# A minibinder against APOBEC-1, mutation by mutation

The target was the C-to-U editing enzyme APOBEC-1, represented by this sequence, which may cover only one domain: MTSERRRIEPWEFSISYDPRELCKETCLLYEIKWGMSWKIWRSSGKNTTNHVEVNFIEKFTSERHFHSSVSCSITWFLSWSPCWECSQAIREFLSQHPGVTLVIYVARLFQHMDQQNRQGLRELVNSGVTIQIMTASEYYHCWRNFVNYPPGEEAHWPRHPPLWMMLYALELHCIIL

The starting design was a 63-residue minibinder: SDEEDEEELIKLVVKKVKKYPGNLKVVSSIVNFVMEELQATGSYKAGKKFVKKLAKEVAKAVQ

Predicted structure:
Amino acid sequence: MTSERRRIEPWEFSISYDPRELCKETCLLYEIKWGMSWKIWRSSGKNTTNHVEVNFIEKFTSERHFHSSVSCSITWFLSWSPCWECSQAIREFLSQHPGVTLVIYVARLFQHMDQQNRQGLRELVNSGVTIQIMTASEYYHCWRNFVNYPPGEEAHWPRHPPLWMMLYALELHCIIL
Amino acid sequence: SDEEDEEELIKLVVKKVKKYPGNLKVVSSIVNFVMEELQATGSYKAGKKFVKKLAKEVAKAVQ
């Protein structure tokens, strides 16, 4: 069974995922691996009237008949970390789907000085969700698998993440201490 | 620039360790995390000058 992929353009990836850019709109790139299958389902989403995290949860739940008894692994690549409200929605979603695991990579921390947003992230981690700042490995992975890069540029993704990605990683570390 | 980024990182680390006065376990956790992330990313090399400056500033912050 061939995997279907939705690819975004290089300029879209740069605007959304380069933490130096001032893009306020959240983008989500995601992977779903069902059960023992080697096939990975990849797609993307953006905010609508709802945040992209909620849109994903609603779509996944509505398609539930495929997977109610089968475990799956979900990986999110978010351009902005979840806010307090989305963190709560994610926790509720996972409590209702115990066969689902979630790993979240983020390019940027959304309003990370806000105590509710900090508590939301902390509670996600305490409930078993992996949350990490995207590093070179994740940027390369997203470039290869989600970006419609020009022919011959499979390894020509943007340079190493800037130092402030390390600053975000430290901030996240201190949030979840 | 790399030098400006290094100064910003040092300032952030100092700010964080100052919130835990006298708690050497937490201070060590923060410093170790930073050093491990610098090594792991490969995108930012921790030179001798940076490591010495970080250690000096952290030592001042926790006195």

The site lay mainly along a helical stretch of the target, from P162 to C174. Much of it was nonpolar, including L163, M166, L167, A169 and L170, while E171 and H173 offered polar groups. Every target residue named here is numbered above 100, and lower numbers belong to the binder.

The binder met this surface with two helices. On helix 1, D5, L9 and L12 lay against the target's leucines, and K16 formed a salt bridge with E171. On helix 2, S29 hydrogen-bonded to H173, while I30, F33, V34 and L38 supplied nonpolar contacts. The structures and effects described here are all model predictions, untested by experiment.

Each trial mutated the best design so far, called the parent, and was judged against it.

## The surface around target M166 and A169

Trial 1 made E37Y in helix 2, where the glutamate had only grazed target M166. The mutation was predicted to strengthen binding greatly, and the variant became the parent. Y37 rested against both M166 and A169. Elsewhere, binder E8 replaced D5 as a contact for L163, and K16 reached L170. A large ring probably suited this nonpolar patch better than a carboxylate, which is costly to remove from water.

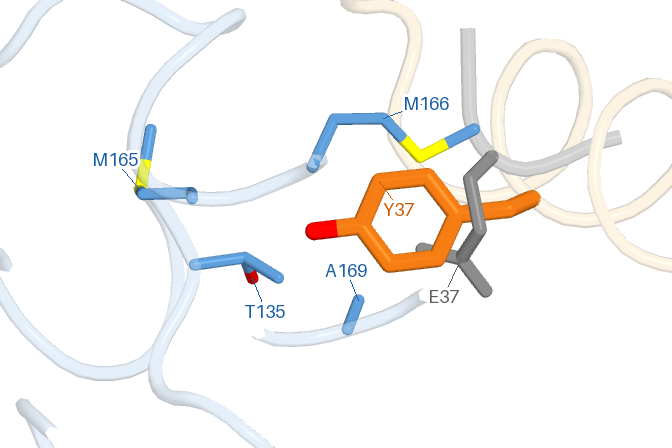
E37Y is shown with the old side chain in gray, the new one in orange, and target T135, M165, M166 and A169 in blue. Only one of the repeated predictions is pictured each time, with dashes for its possible hydrogen bonds; the text goes by what most predictions agree on, which may be fewer bonds.

Trial 2 combined L9A/F33L. In the parent, L9 touched target M166, and F33 lay across A169, L170 and H173. The pair was predicted to weaken binding sharply and was dropped. Both smaller residues kept their partners, and new contacts even appeared between binder Y20 and L177, Y37 and M165, and T41 and P162. The shorter side chains may have filled the interface less snugly despite touching the same residues, but the loss could not be assigned to either mutation.

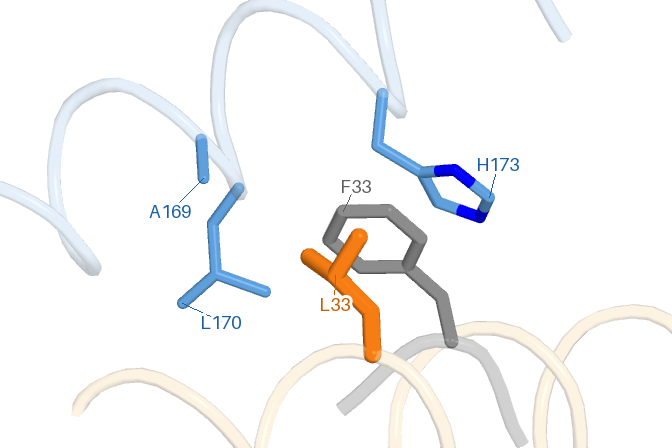
F33L is shown beside target A169, L170 and H173.

## The salt bridge to target E171

Trial 3 made K16R in helix 1. The lysine had paired with target E171 while lying against L170 and C174. Binding was predicted to weaken, so K16 stayed. Arginine touched E171 and preserved the salt bridge, but it lost the other two contacts and brought its positive charge near target R118. Poorer packing and charge repulsion could both have contributed.

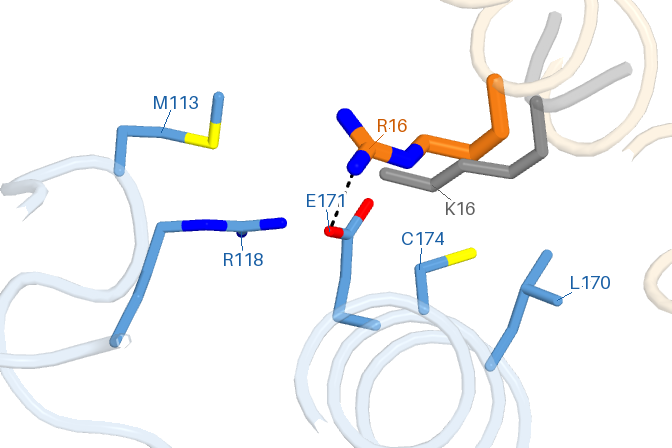
K16R is shown among target M113, R118, L170, E171 and C174.

Trial 4 replaced the same salt-bridging lysine with an aromatic residue, K16F. This too was predicted to weaken binding and was set aside. The ring contacted target L167, L170, E171 and C174, and binder L9 picked up L163, but the salt bridge was gone. Lysine seemed to do two jobs here, packing with its hydrocarbon stem and pairing with its charged tip, and each replacement preserved only one.

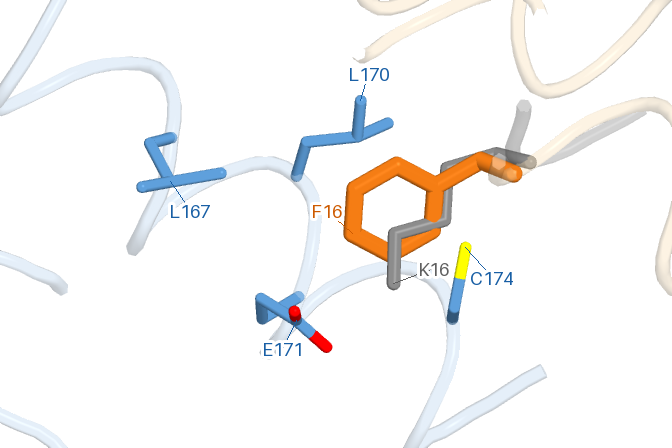
K16F is shown with target L167, L170, E171 and C174.

## The two ends of the site, target C174 and P162

Trial 5 introduced I30H in helix 2, where isoleucine sat against target C174. The change was predicted to weaken binding severely, and I30 was retained. The variant could not be placed reliably on the target, so its contacts were unknown. One plausible explanation is that histidine brought polar ring nitrogens into a space that offered them no partners.

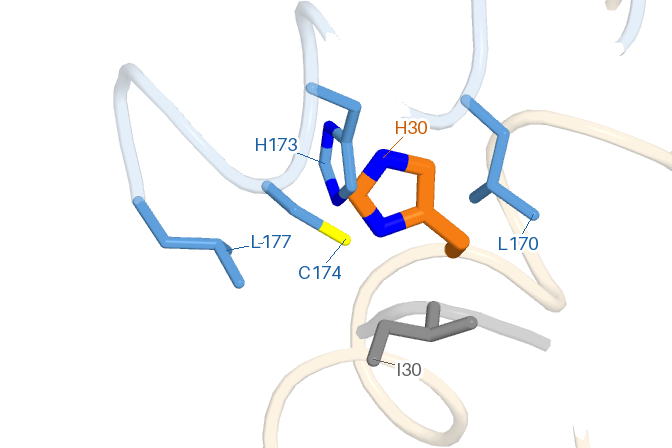
I30H is overlaid on the parent's pose, with target L170, H173, C174 and L177.

Trial 6 made S43R in a binder loop, at a serine that touched target P162. Predicted binding weakened, and the parent was unchanged. Arginine still touched P162, so the contacts did not explain the difference.

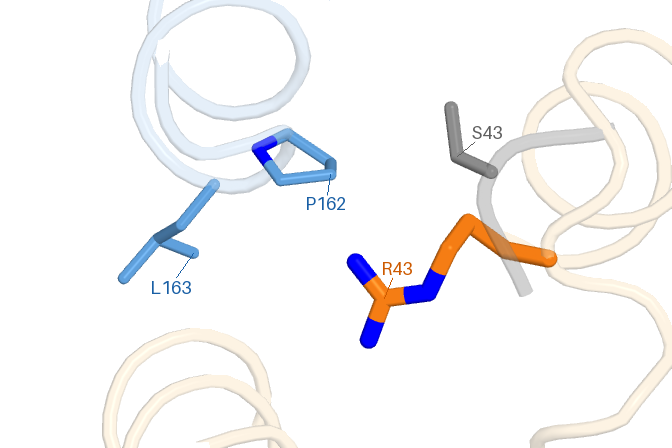
S43R is shown near target P162 and L163.

## The nonpolar strip from target L163 to L170

Trial 7 made Y37L, replacing the ring that covered target M166 and A169. Predicted binding was essentially unchanged, and the parent kept Y37. Leucine reached the same two residues. Binder D5 gained a contact with L163 and T41 one with M166, while K16 lost L170. The result suggested that position 37 needed nonpolar bulk, which did not have to be aromatic.

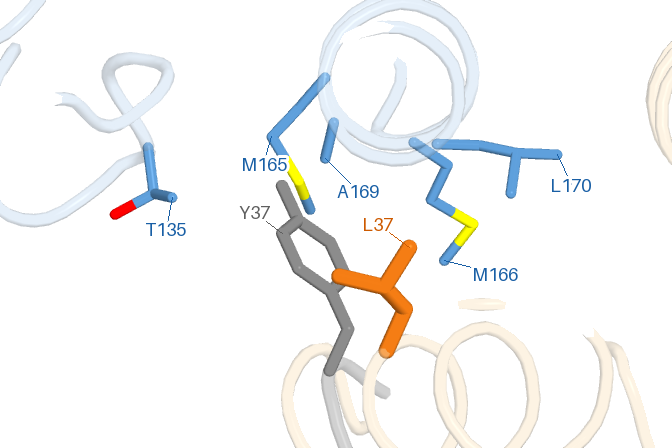
Y37L is shown with target T135, M165, M166, A169 and L170.

Trial 8 paired E8V/V34S. E8 had rested on target L163, whereas V34 only brushed M166 and L170. Together the mutations were predicted to weaken binding, and neither was kept. Both new residues made much the same contacts as the old ones. Serine might have been unfavorable in nonpolar surroundings, or valine less suited to a helix than glutamate, but the trial could not separate these possibilities.

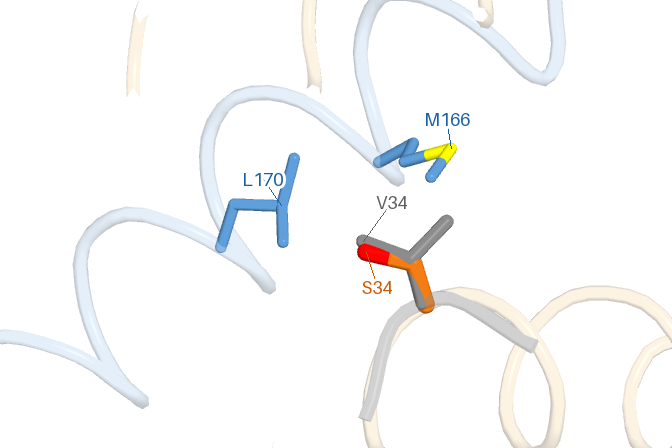
V34S is shown next to target M166 and L170.

## Around target H173 and L170

Trial 9 made S29Q at the helix 2 serine that hydrogen-bonded to target H173. It was predicted to weaken binding greatly and was discarded. No dependable bound arrangement emerged. Glutamine can also form hydrogen bonds, but its polar group sits farther from the backbone and may have overshot the place where serine met H173.

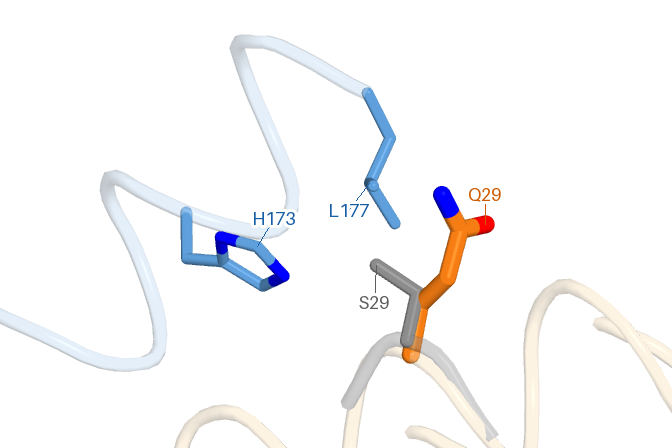
S29Q is shown with target H173 and L177.

Trial 10 made F33R, exchanging the ring that spanned target A169, L170 and H173 for a charged side chain. A large weakening of binding was predicted, so F33 remained. The complex was too uncertain for contacts to be read. Arginine would presumably have put a charge over a largely nonpolar patch while giving up a broad hydrophobic face.

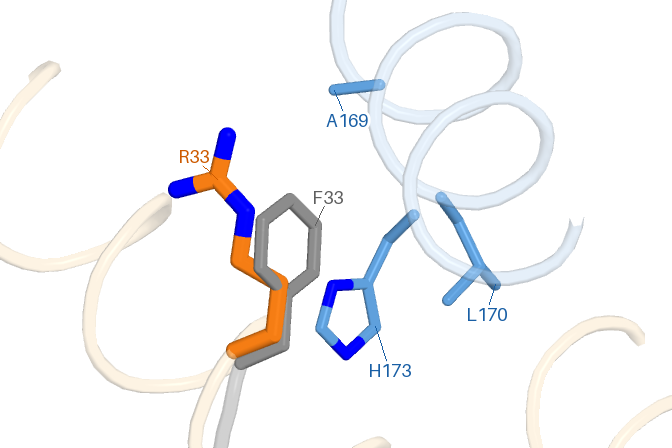
F33R is shown against target A169, L170 and H173.

Trial 11 returned to the isoleucine on target C174 with I30Y. The mutation was predicted to weaken binding markedly and was not carried forward. As with histidine, the variant had no trustworthy placement. Both replacements were rigid rings bearing polar atoms, which suggested that position 30 favored a compact aliphatic side chain.

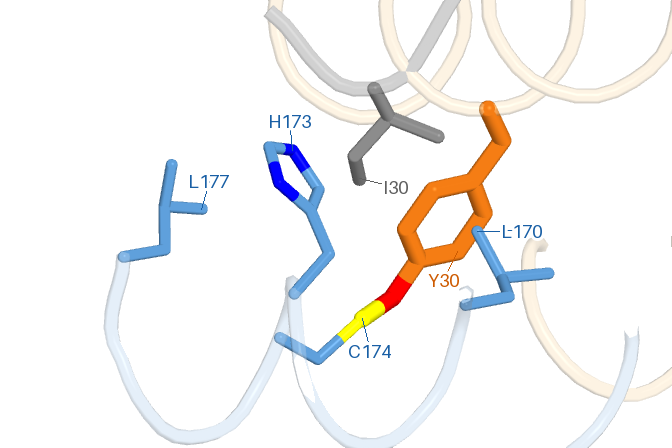
I30Y is shown among target L170, H173, C174 and L177.

Trial 12 made V13S in helix 1, at a valine in only marginal contact with target L170. Binding was predicted to weaken drastically, and the valine stayed. The model gave no reliable position for the binder. So light a contact hardly accounted for the loss. V13 may instead have helped hold the binder's helices together, a role that a small polar residue would fill poorly.

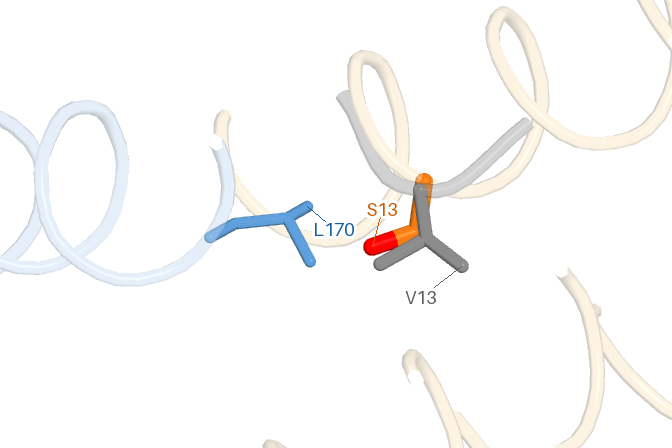
V13S is overlaid on the parent's pose beside target L170.

Trial 13 made F33H, putting a different ring where phenylalanine met target A169, L170 and H173. It was predicted to weaken binding strongly, leaving the parent in place. Again the bound structure was uncertain. Histidine is aromatic but smaller and more polar than phenylalanine, so this result and F33R both pointed to a need for hydrophobic surface at position 33.

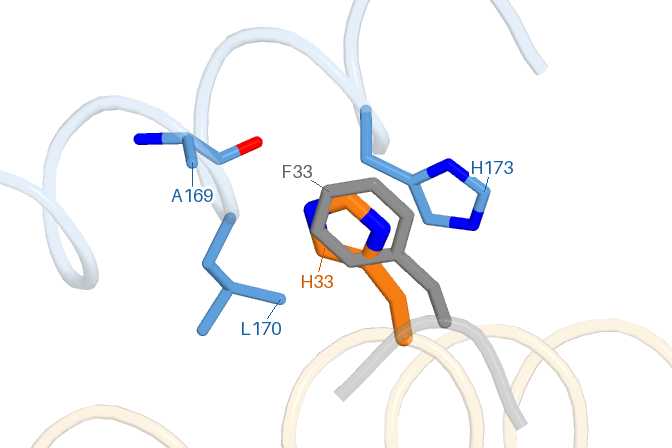
F33H is shown with target A169, L170 and H173.

## Contacts with target M166 and H173

Trial 14 combined L9A/Y44R. L9 lay against target M166, while the loop residue Y44, which had touched L163 in the starting design, had no consistent target contact in this parent. The pair was predicted to weaken binding and was dropped. A9 only skimmed L163 and M166, and R44 found no steady partner. Reduced packing at position 9 was a reasonable explanation and fitted trial 2, although L9A was never tested alone.

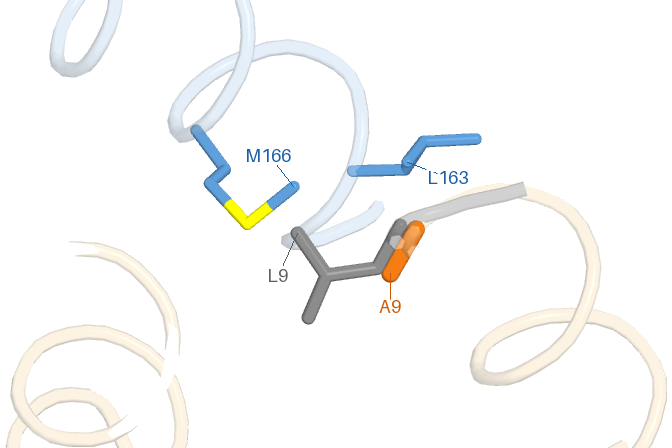
L9A is shown near target L163 and M166.

Trial 15 made S29T, adding a methyl group to the serine that hydrogen-bonded to target H173. Predicted binding weakened steeply, and S29 was kept. Although the hydroxyl remained, no credible complex was obtained. Threonine's branch may have crowded the contact or turned the hydroxyl away. Together with S29Q, this implied that position 29 had little room to spare.

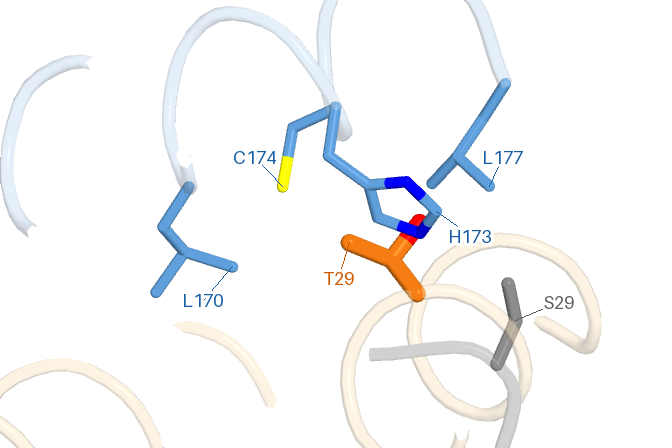
S29T is overlaid on the parent's pose, with target L170, H173, C174 and L177.

Trial 16 made Y37F, removing the hydroxyl from the ring on target M166 and A169. The mutation was predicted to leave binding about the same, so tyrosine stayed. Phenylalanine held both contacts and added T135 and M165 without evident benefit. With tyrosine, leucine and phenylalanine performing alike, the gain in trial 1 most likely came from exchanging a charge for nonpolar coverage.

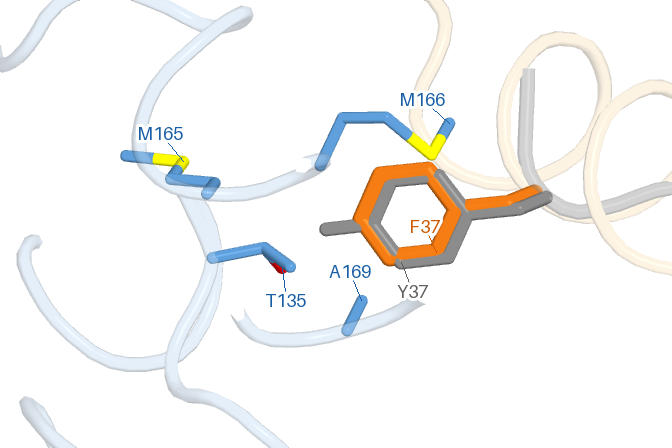
Y37F is shown beside target T135, M165, M166 and A169.

## Target leucines L163, L167 and L177

Trial 17 made L12A in helix 1, where the leucine pressed against target L167. This was predicted to strengthen binding greatly, and the variant became the parent, now carrying L12A/E37Y. A12 made only glancing contact with L167 and L170, and binder D5 regained L163. Those contacts did not readily explain so large a gain. Leucine may have crowded the interface, with alanine letting the helices settle more comfortably against the target.

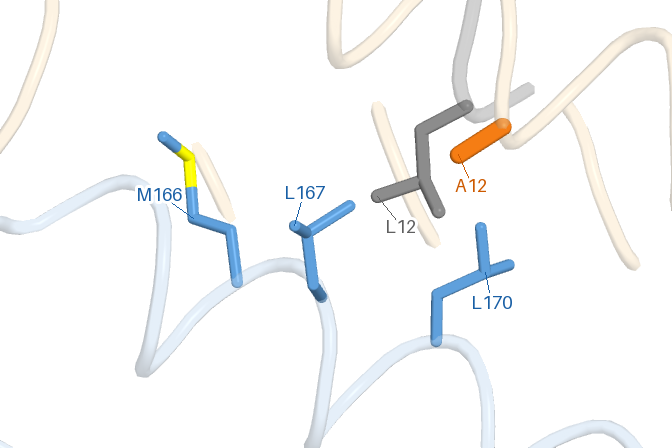
L12A is shown with target M166, L167 and L170.

Trial 18 combined E8I/V26A. E8 lay on target L163, and V26, in helix 2, just reached L177. The pair was predicted to strengthen binding, and both mutations passed into the parent. I8 kept the L163 contact, while A26 sat more firmly against L177 than valine had. Isoleucine may have been a better nonpolar match for L163, or alanine may have allowed a closer approach to L177, and either or both could have mattered.

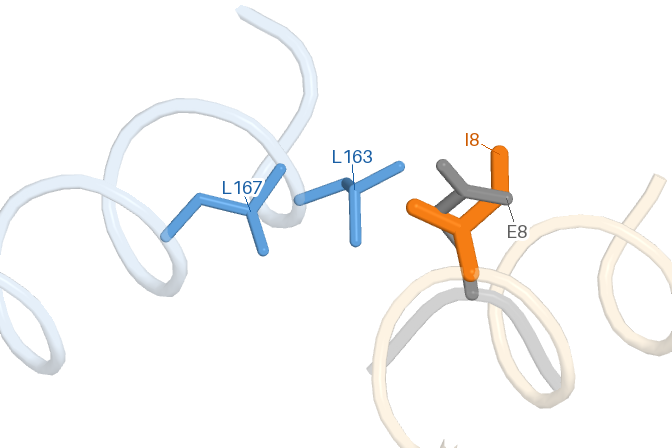
E8I is shown next to target L163 and L167.

Trial 19 made I8E/L24P, restoring glutamate where I8 touched target L163 and replacing a helix 2 leucine that had no regular target contact. No appreciable change in binding was predicted, and the parent was retained. E8 still touched L163, and P24 made no steady contact. This hinted that isoleucine was dispensable and that V26A had mattered more in trial 18, although an effect of the proline could have masked a loss at position 8.

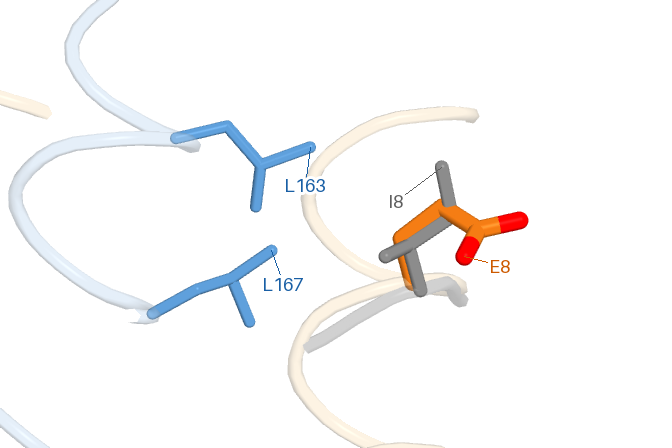
I8E is shown with target L163 and L167.

## The whole interface

The best design was the one from trial 18, carrying E8I/L12A/V26A/E37Y. It was predicted to bind far more strongly than the starting design, and its interface was modelled with confidence.

Its sequence was: SDEEDEEILIKAVVKKVKKYPGNLKAVSSIVNFVMEYLQATGSYKAGKKFVKKLAKEVAKAVQ

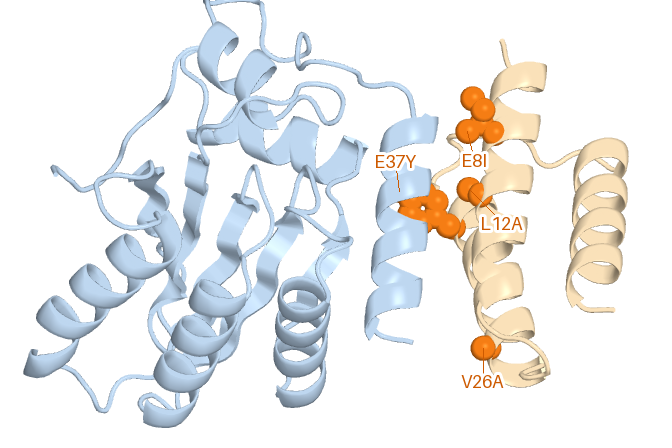
The final complex is shown with the target in pale blue, the binder in pale orange, and the side chains changed by E8I/L12A/V26A/E37Y as orange spheres.

The predictions favored a hydrophobic face on binder helix 2, with isoleucine at 30 against target C174 and L177, phenylalanine at 33 across A169, L170 and H173, and a sizeable, mostly nonpolar residue at 37 over M166 and A169. Tyrosine, phenylalanine and leucine served about equally at that last position. Two polar contacts accompanied this face: a small serine at 29 hydrogen-bonded to H173, and a lysine at 16 paired with E171 while packing along L170 and C174.

Bulk was not favored everywhere. Alanine was strongly preferred to leucine at binder position 12, and alanine at 26 was part of a favorable pair, while position 8 appeared to accept either isoleucine or glutamate. The predictions also supported keeping V13 and, less certainly because they were changed only in pairs, L9 and V34.

The changes to avoid, on these predictions, were larger side chains at 29, polar rings at 30, polar or charged residues at 33, glutamate at 37, serine at 13, arginine at 43, and replacements at 16 that gave up either the salt bridge or the packing beside it.